Mutating a minibinder against a bacterial four helix bundle protein

Target, a bacterial four helix bundle protein: MRNFRELEIWQLGMQLAIKIYPLTEDWPQVHLFRLTAQILGASSAVPTNIAEGCGRSSDRDFKRYLEYALGEAFETETQVLLAFSYKLLTENEKDELIEDLHLLQRKINAFIQAIK

Starting binder: RRSYTLTPAQVRDFLEIVLEAVADKSDRAILALVEGIGRAAPDPAFRAAGEFRSLEELREYVRRLQ

Predicted structure:
Amino acid sequence: MRNFRELEIWQLGMQLAIKIYPLTEDWPQVHLFRLTAQILGASSAVPTNIAEGCGRSSDRDFKRYLEYALGEAFETETQVLLAFSYKLLTENEKDELIEDLHLLQRKINAFIQAIK
Amino acid sequence: RRSYTLTPAQVRDFLEIVLEAVADKSDRAILALVEGIGRAAPDPAFRAAGEFRSLEELREYVRRLQ
Repeated sequence: MRNFRELEIWQLGMQLAIKIYPLTEDWPQVHLFRLTAQILGASSAVPTNIAEGCGRSSDRDFKRYLEYALGEAFETETQVLLAFSYKLLTENEKDELIEDLHLLQRKINAFIQAIK
Repeated sequence: RRSYTLTPAQVRDFLEIVLEAVADKSDRAILALVEGIGRAAPDPAFRAAGEFRSLEELREYVRRLQ
């Protein structure tokens, strides 16, 4: 049984989600139920999938939820790039988030590969 | 770029988005997410959301934010 709070991938996922939400708070309302909802949903789902996987009894199920988390991290990256193209993020904000996302994606993938 | 805290209504809107996005996850995983946000965020309405022990209590709290 794993304590997800001790996993670096969960901690990084939480840090990313917490960093993203305040960046969206001043986005135009026209984006609220599309782009804003998508980026907040995907970024929040990363640590949530990791925590869910830690509650599973088999390594196969754990790995599956980590794969879901990796997919959400890729979706989050896509939404960051789209938000930048709409000028909702500065270049510095986008670069910092992309760097964080690439680190998170690499670490989740490494964790998946280490499971049988 | 960001210079203000969220109003209770804005916190409600963001939490509704987040909770809908993770609705298929266990109560434990959802509560851990919201607790983490609440402890790190400067906004009072977010911090209070991190204090609930059940998803039912959290949803009731979110529903009352205005």

Every structure and effect reported here was computed by prediction, and none was measured.

Round 1. With binder Leu33 to Arg and Gly36 to Arg, the predicted interface was far worse than that of the parent, the starting design. In the binder's second helix, Leu33 had rested against target Met14 and Ser44, and Gly36 had grazed target Met14 and Ile18. The variant could not be placed reliably. Two long, charged side chains probably suited this largely nonpolar patch poorly.

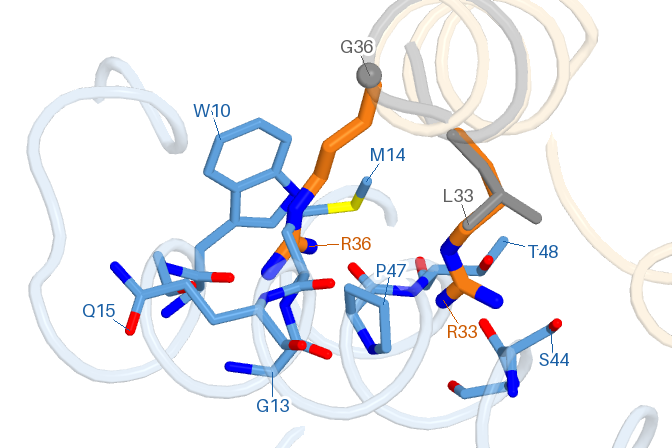
Binder Leu33 to Arg and Gly36 to Arg, overlaid on the parent's pose near target Met14, Ser44 and Thr48, with old side chains gray, new ones orange and target residues blue. Dashes in these pictures mark polar contacts in a single prediction; only those that persist from model to model count as bonds in the text.

Round 2. The predicted effect of binder Glu35 to Met on binding was negative. Glu35, in the second helix, had only brushed target Arg5, and the variant's position was uncertain. Losing an acid near that arginine may have mattered, though so slight a contact explained little.

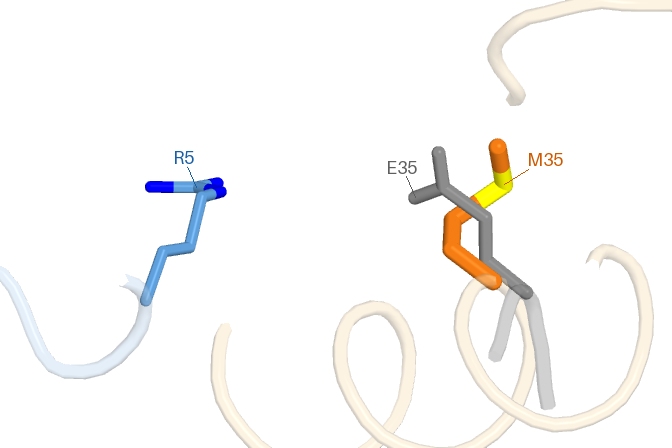
Binder Glu35 to Met beside target Arg5.

Round 3. Between the parent and the variant with binder Ile17 to Asn and Ala41 to Gly, the better predicted binder was the parent. Ile17, in the first helix, had packed against target Ala37 and Leu40, while loop residue Ala41 had no consistent partner. No dependable complex emerged. A polar amide plausibly fitted that hydrophobic surface badly, though glycine could also have loosened the loop.

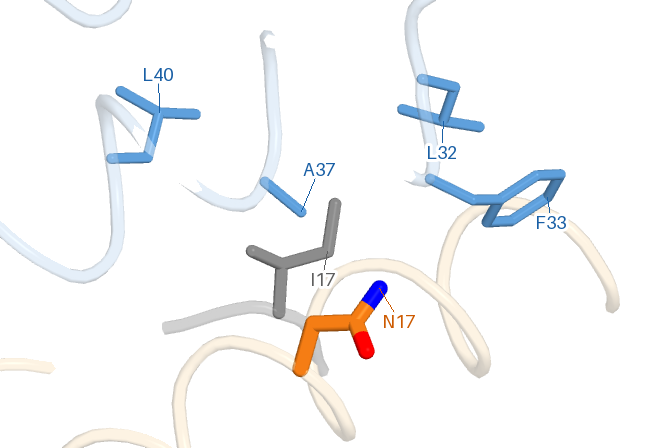
Binder Ile17 to Asn near target Leu32, Ala37 and Leu40.

Round 4. Binder Arg2 to Val with Ala32 to Glu was expected to weaken binding. Arg2 had no lasting target contact at this stage, whereas Ala32, in the second helix, lay against target Phe4. The variant did not dock convincingly. A carboxylate pressed against an aromatic ring was one possible cause.

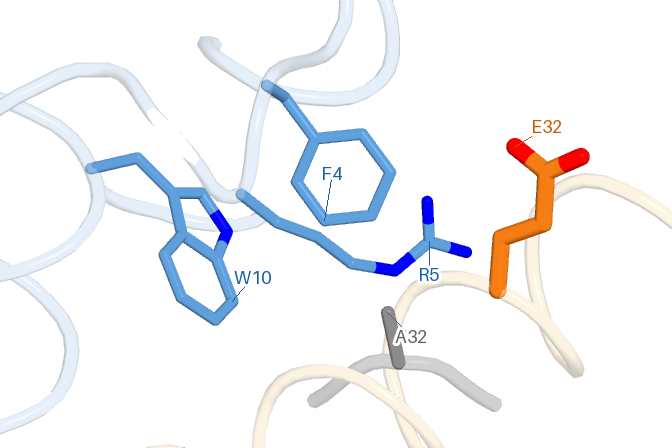
Binder Ala32 to Glu near target Phe4, Arg5 and Trp10.

Round 5. Carrying Arg2 to Lys and Ala29 to Gln, the binder was predicted to bind much less readily. Ala29, in the second helix, had sat against target Ala51 and Glu52, and the variant had no trustworthy placement. Since the change at position 2 preserved the charge, crowding by glutamine seemed the likelier explanation.

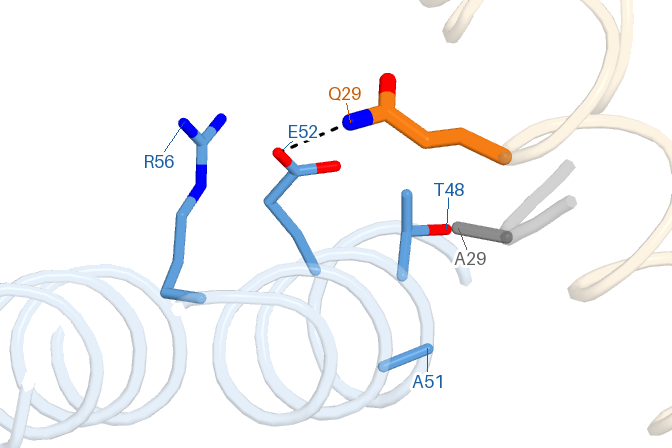
Binder Ala29 to Gln near target Thr48, Ala51 and Glu52.

Round 6. The modelled interface for binder Val22 to Ser with Lys25 to Arg was worse than the parent's. Val22, in the first helix, had packed against target Ala45 and Thr48, and loop residue Lys25 against the same threonine. The new contacts could not be resolved. Serine offered less nonpolar surface than valine, which may have cost more than exchanging one basic residue for another.

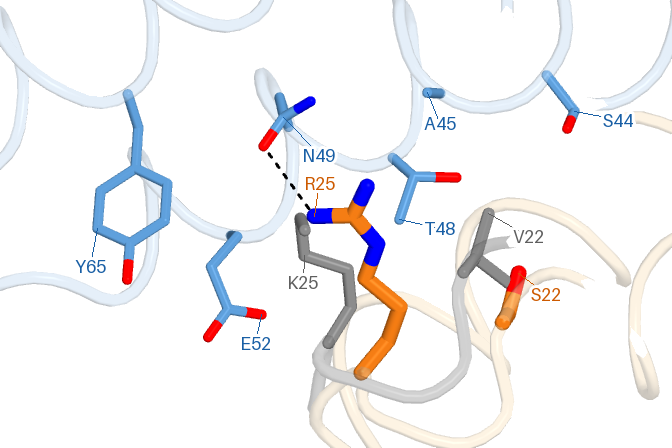
Binder Val22 to Ser and Lys25 to Arg near target Ala45, Thr48 and Glu52.

Round 7. The computed effect of binder Arg1 to Lys was about neutral. Neither side chain made steady contact with the target from this terminal position, and both were positively charged. The parent was kept.

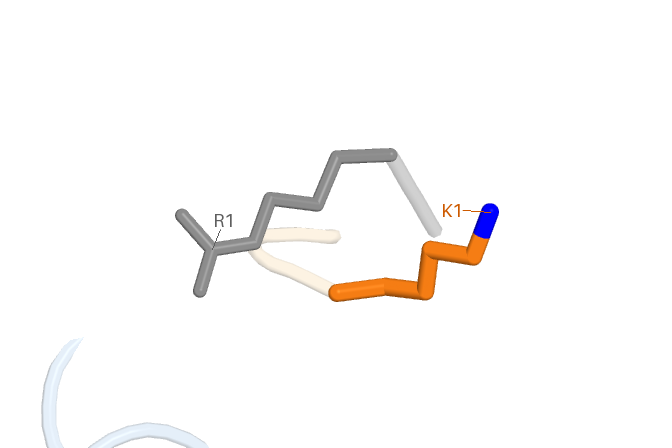
Binder Arg1 to Lys, with no target residue close enough to be drawn.

Round 8. Of the parent and the variant with binder Ala32 to Ser and Phe52 to Lys, the parent was predicted to bind better. The variant's pose was unreliable. As in round 4, a polar group had replaced the alanine facing target Phe4. Loop residue Phe52 had no regular target contact, but might have supported the binder's own fold.

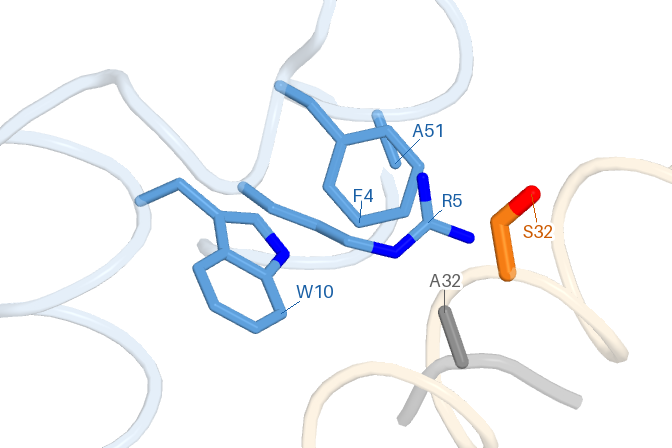
Binder Ala32 to Ser near target Phe4, Trp10 and Ala51.

Round 9. Binder Lys25 to Ser with Gly36 to Leu was expected to weaken binding greatly. Lys25 had leaned on target Thr48, and Gly36 had lain close to target Met14 and Ile18. No credible complex formed. Taken with round 1, this suggested little room at position 36 even for a hydrophobic side chain, though neither round tested it alone.

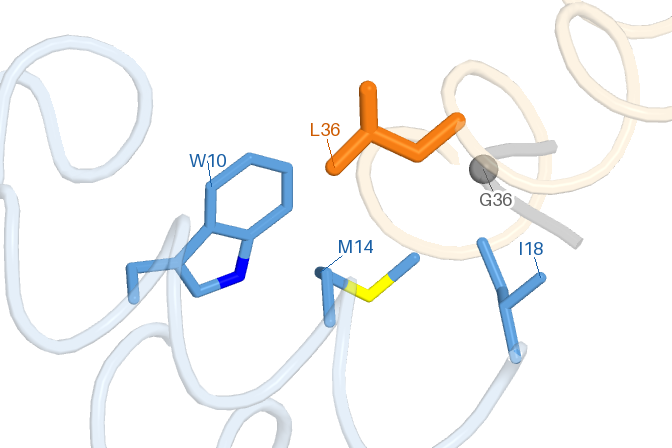
Binder Gly36 to Leu near target Trp10, Met14 and Ile18.

Round 10. Given Arg1 to Tyr and Ala29 to Asn, the binder was computed to engage the target far less readily. Its placement was uncertain. Arg1 had held no steady contact, so suspicion fell on putting a larger, polar residue where Ala29 had met target Ala51 and Glu52.

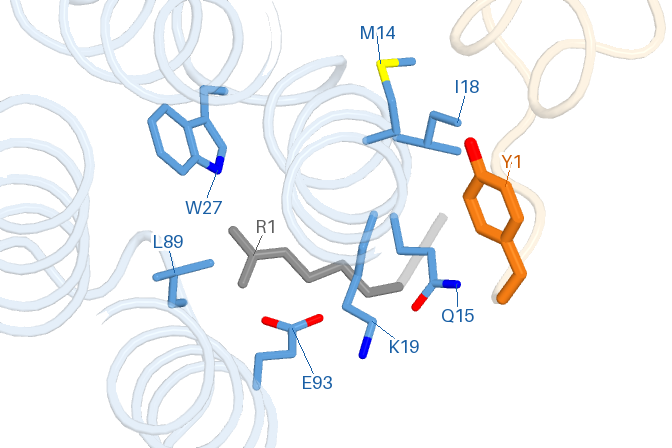
Binder Arg1 to Tyr, overlaid on the parent's pose near target Ile18, Lys19 and Trp27.

Round 11. For binder Ala29 to Phe with Leu33 to Val, the predicted interface was much poorer than the parent's, with no dependable pose. Phenylalanine may have been too bulky against target Ala51 and Glu52, and valine too short to reach target Met14 and Ser44. All three larger residues at position 29 had accompanied large losses, each alongside another mutation.

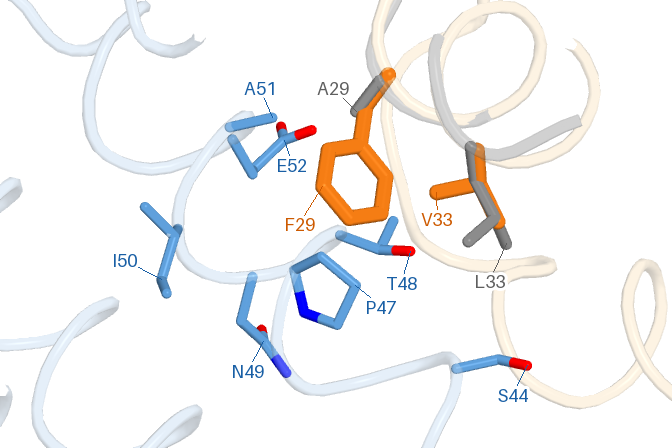
Binder Ala29 to Phe and Leu33 to Val, overlaid on the parent's pose near target Ser44, Ala51 and Glu52.

Round 12. The predicted effect of binder Gln10 to His with Ala41 to Val was positive. In the first helix, Gln10 had grazed target Glu25, and His10 lightly touched target Tyr21 as well. Val41 just reached target Ile18, where alanine had no steady contact, and binder Leu6 gained packing against target Tyr21. Broader coverage of this hydrophobic region may have helped, but the two contributions could not be separated. The variant became the parent.

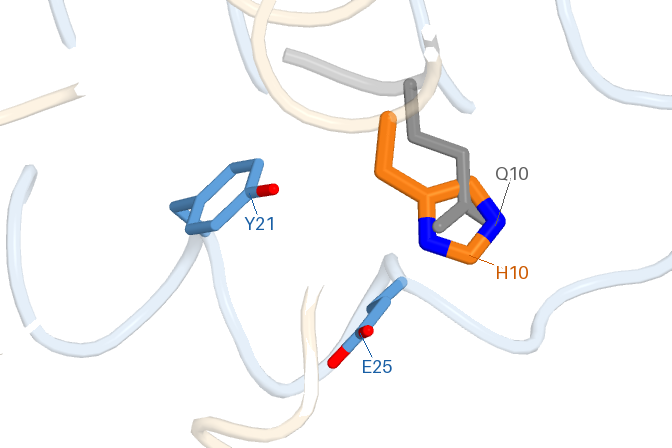
Binder Gln10 to His beside target Tyr21 and Glu25.

Round 13. Between the parent and the variant with binder Phe14 to Asn and Ile17 to Leu, the predicted advantage lay with the parent by far. From the first helix, Phe14 had covered target Tyr21 and Leu40, and Ile17 target Leu32, Ala37 and Leu40. The variant could not be positioned with confidence. Removing the aromatic ring probably hollowed out this hydrophobic cluster, although leucine's different shape may have contributed.

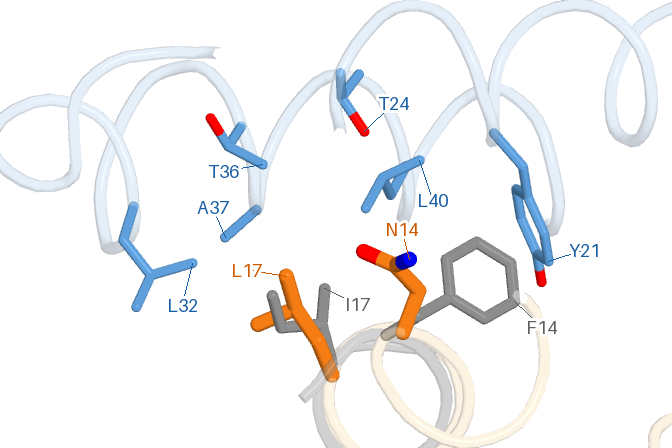
Binder Phe14 to Asn and Ile17 to Leu near target Tyr21, Leu32, Ala37 and Leu40.

Round 14. Binder Leu33 to Ile was expected to weaken binding severely. The leucine had packed against target Met14 and Ser44, and its isomer gave no reliable complex. With size and hydrophobicity essentially unchanged, shape was the likely cause: isoleucine, like the valine of round 11, branches next to the backbone.

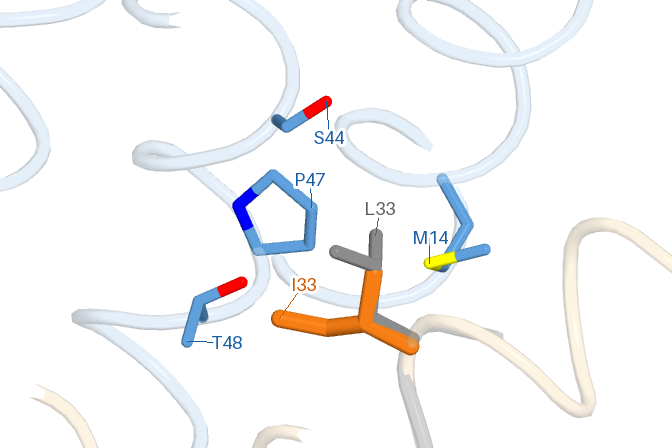
Binder Leu33 to Ile, overlaid on the parent's pose near target Met14, Ser44, Pro47 and Thr48.

Round 15. With Arg28 to Glu, the binder was predicted to bind more readily. At this second-helix position, both residues packed against target Phe4, but glutamate added a salt bridge to target Arg5, presumably turning repulsion into attraction. Binder Leu33 also gained target Thr48. The gain came despite lost packing of binder Leu6, Val18 and Val22 on target Tyr21, Ser44 and Ala45, respectively. The mutation was carried forward.

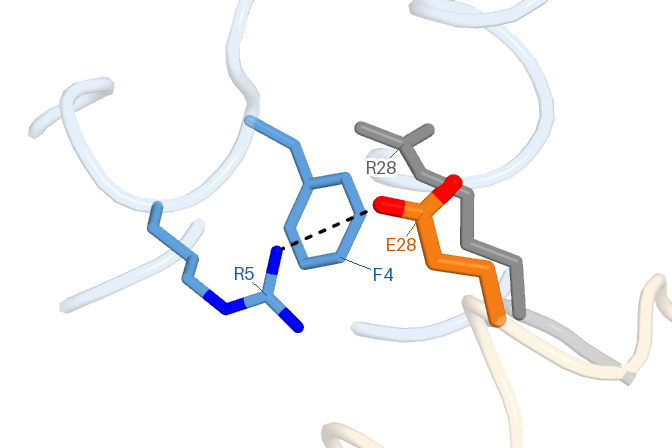
Binder Arg28 to Glu beside target Phe4 and Arg5.

Round 16. The modelled interface for binder Leu33 to Phe with Phe46 to Leu was better than the parent's. Phe33 kept leucine's contacts with target Met14, Ser44 and Thr48 and added target Ala17 and Pro47. In the third helix, Leu46 met target Tyr21 as phenylalanine had. Binder Leu6 and His10 gained packing on that tyrosine, and binder Tyr4 on target Pro22. The ring at position 33 plausibly filled its site better without branching near the backbone, but was not tested alone. Both mutations were kept.

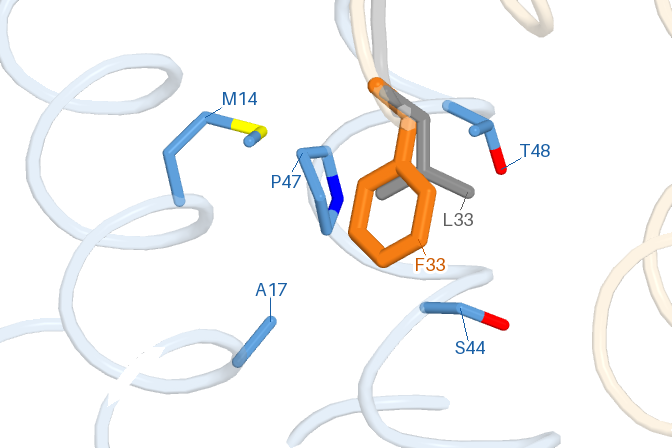
Binder Leu33 to Phe among target Met14, Ala17, Ser44, Pro47 and Thr48.

Round 17. The computed effect of binder Leu6 to Ile with His10 to Gln was roughly neutral. Loop residue Ile6 kept target Glu25 but lost target Tyr21. Gln10 exchanged histidine's packing on target Tyr21, Thr24 and Glu25 for a hydrogen bond to the Glu25 backbone, and binder Tyr4 left target Pro22. The new bond may have offset the lost packing. The parent stayed.

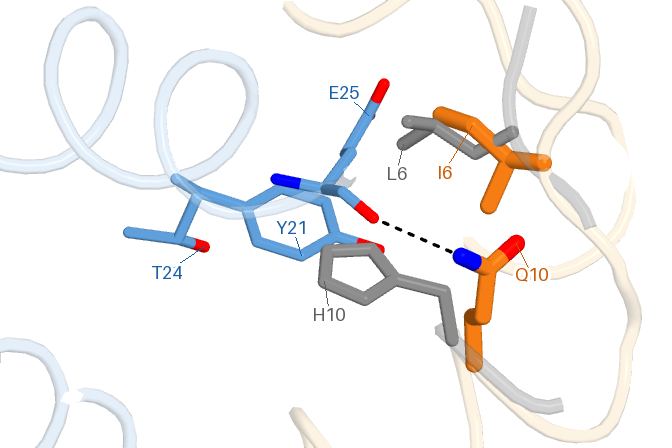
Binder Leu6 to Ile and His10 to Gln near target Tyr21, Thr24 and Glu25.

Round 18. Of the parent and the variant with binder Phe14 to Leu and Leu46 to Lys, the parent was much the better predicted binder. Leu14 still met target Tyr21 but traded target Leu40 for Glu25, while Lys46 lost leucine's contact with that tyrosine. Binder Leu15 and Val18 moved onto it, and binder Leu6 and His10 came off. A smaller side chain and a new charge probably disrupted the hydrophobic packing around it.

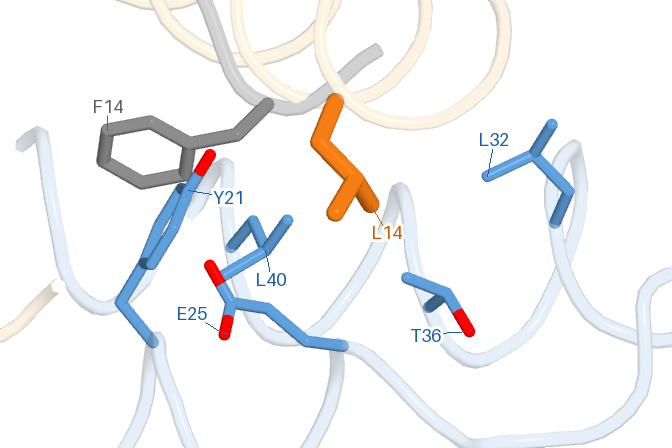
Binder Phe14 to Leu near target Tyr21, Glu25 and Leu40.

Round 19. Binder Val11 to Ala with Lys25 to Arg was expected to leave binding about as it was. In the first helix, valine and alanine alike only skimmed target Tyr21. Lys25 had lain against target Asn49 and Glu52, whereas Arg25 hydrogen-bonded to Asn49 and packed against target Thr48, Glu52 and Tyr65. Gains and losses elsewhere accompanied this, with no clear net benefit, and the parent was retained. The apparent tolerance of arginine pointed toward Val22 to Ser as the cost in round 6, although the parents differed.

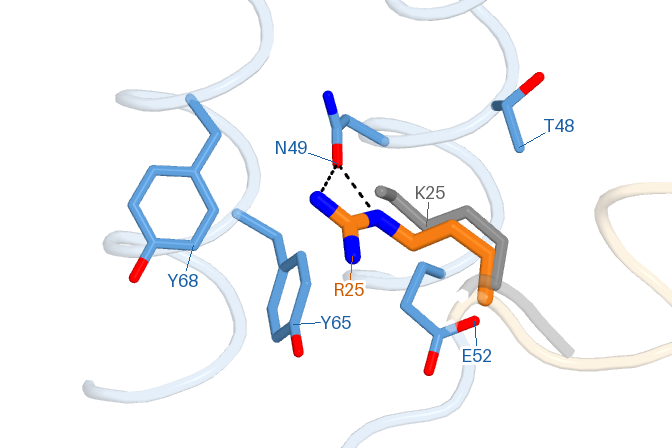
Binder Lys25 to Arg near target Thr48, Asn49, Glu52 and Tyr65.

The best design came from round 16 and carried Gln10 to His, Arg28 to Glu, Leu33 to Phe, Ala41 to Val and Phe46 to Leu. Its interface was confidently modelled, and it was predicted to bind far better than the starting design.

Final binder: RRSYTLTPAHVRDFLEIVLEAVADKSDEAILAFVEGIGRAVPDPALRAAGEFRSLEELREYVRRLQ

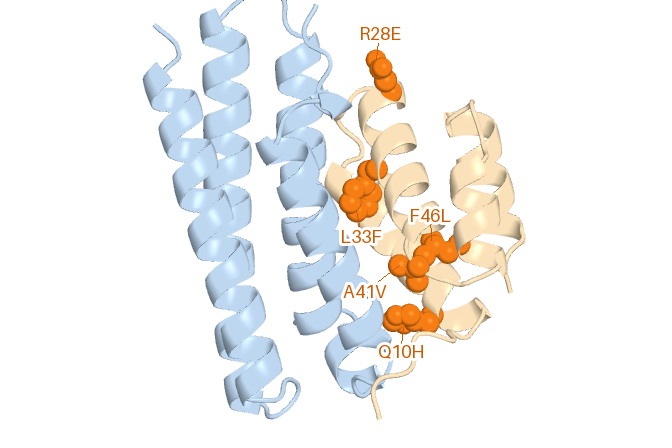
The final complex, with the target pale blue, the binder pale orange and side chains that differ from the start as orange spheres.

For this target, the predictions favored a mostly hydrophobic face with polar contacts at its edges. Binder Phe33 filled the site between target Met14, Ala17, Ser44, Pro47 and Thr48, where leucine also served. Binder Phe14, Val41 and Leu46, with Leu6 and His10, surrounded target Tyr21. Binder Ile17 covered target Ala37 and Leu40, and binder Val22 met target Ser44 and Thr48.

At the edges, the predictions favored an acid at binder position 28, opposite target Arg5, and accepted either lysine or arginine at 25. In the final model, binder Ser26 hydrogen-bonded to target Glu52, and binder Arg2 formed salt bridges with target Asp26 and Glu93, though neither role was tested in isolation.

The clearest things to avoid were isoleucine at binder position 33 and methionine in place of Glu35, each unfavorable alone. More tentatively, because the evidence came from paired mutations, the predictions favored keeping alanine at 29 and 32 and glycine at 36, keeping the ring at 14, and avoiding polar or charged residues at 14, 17, 22, 33 and 46.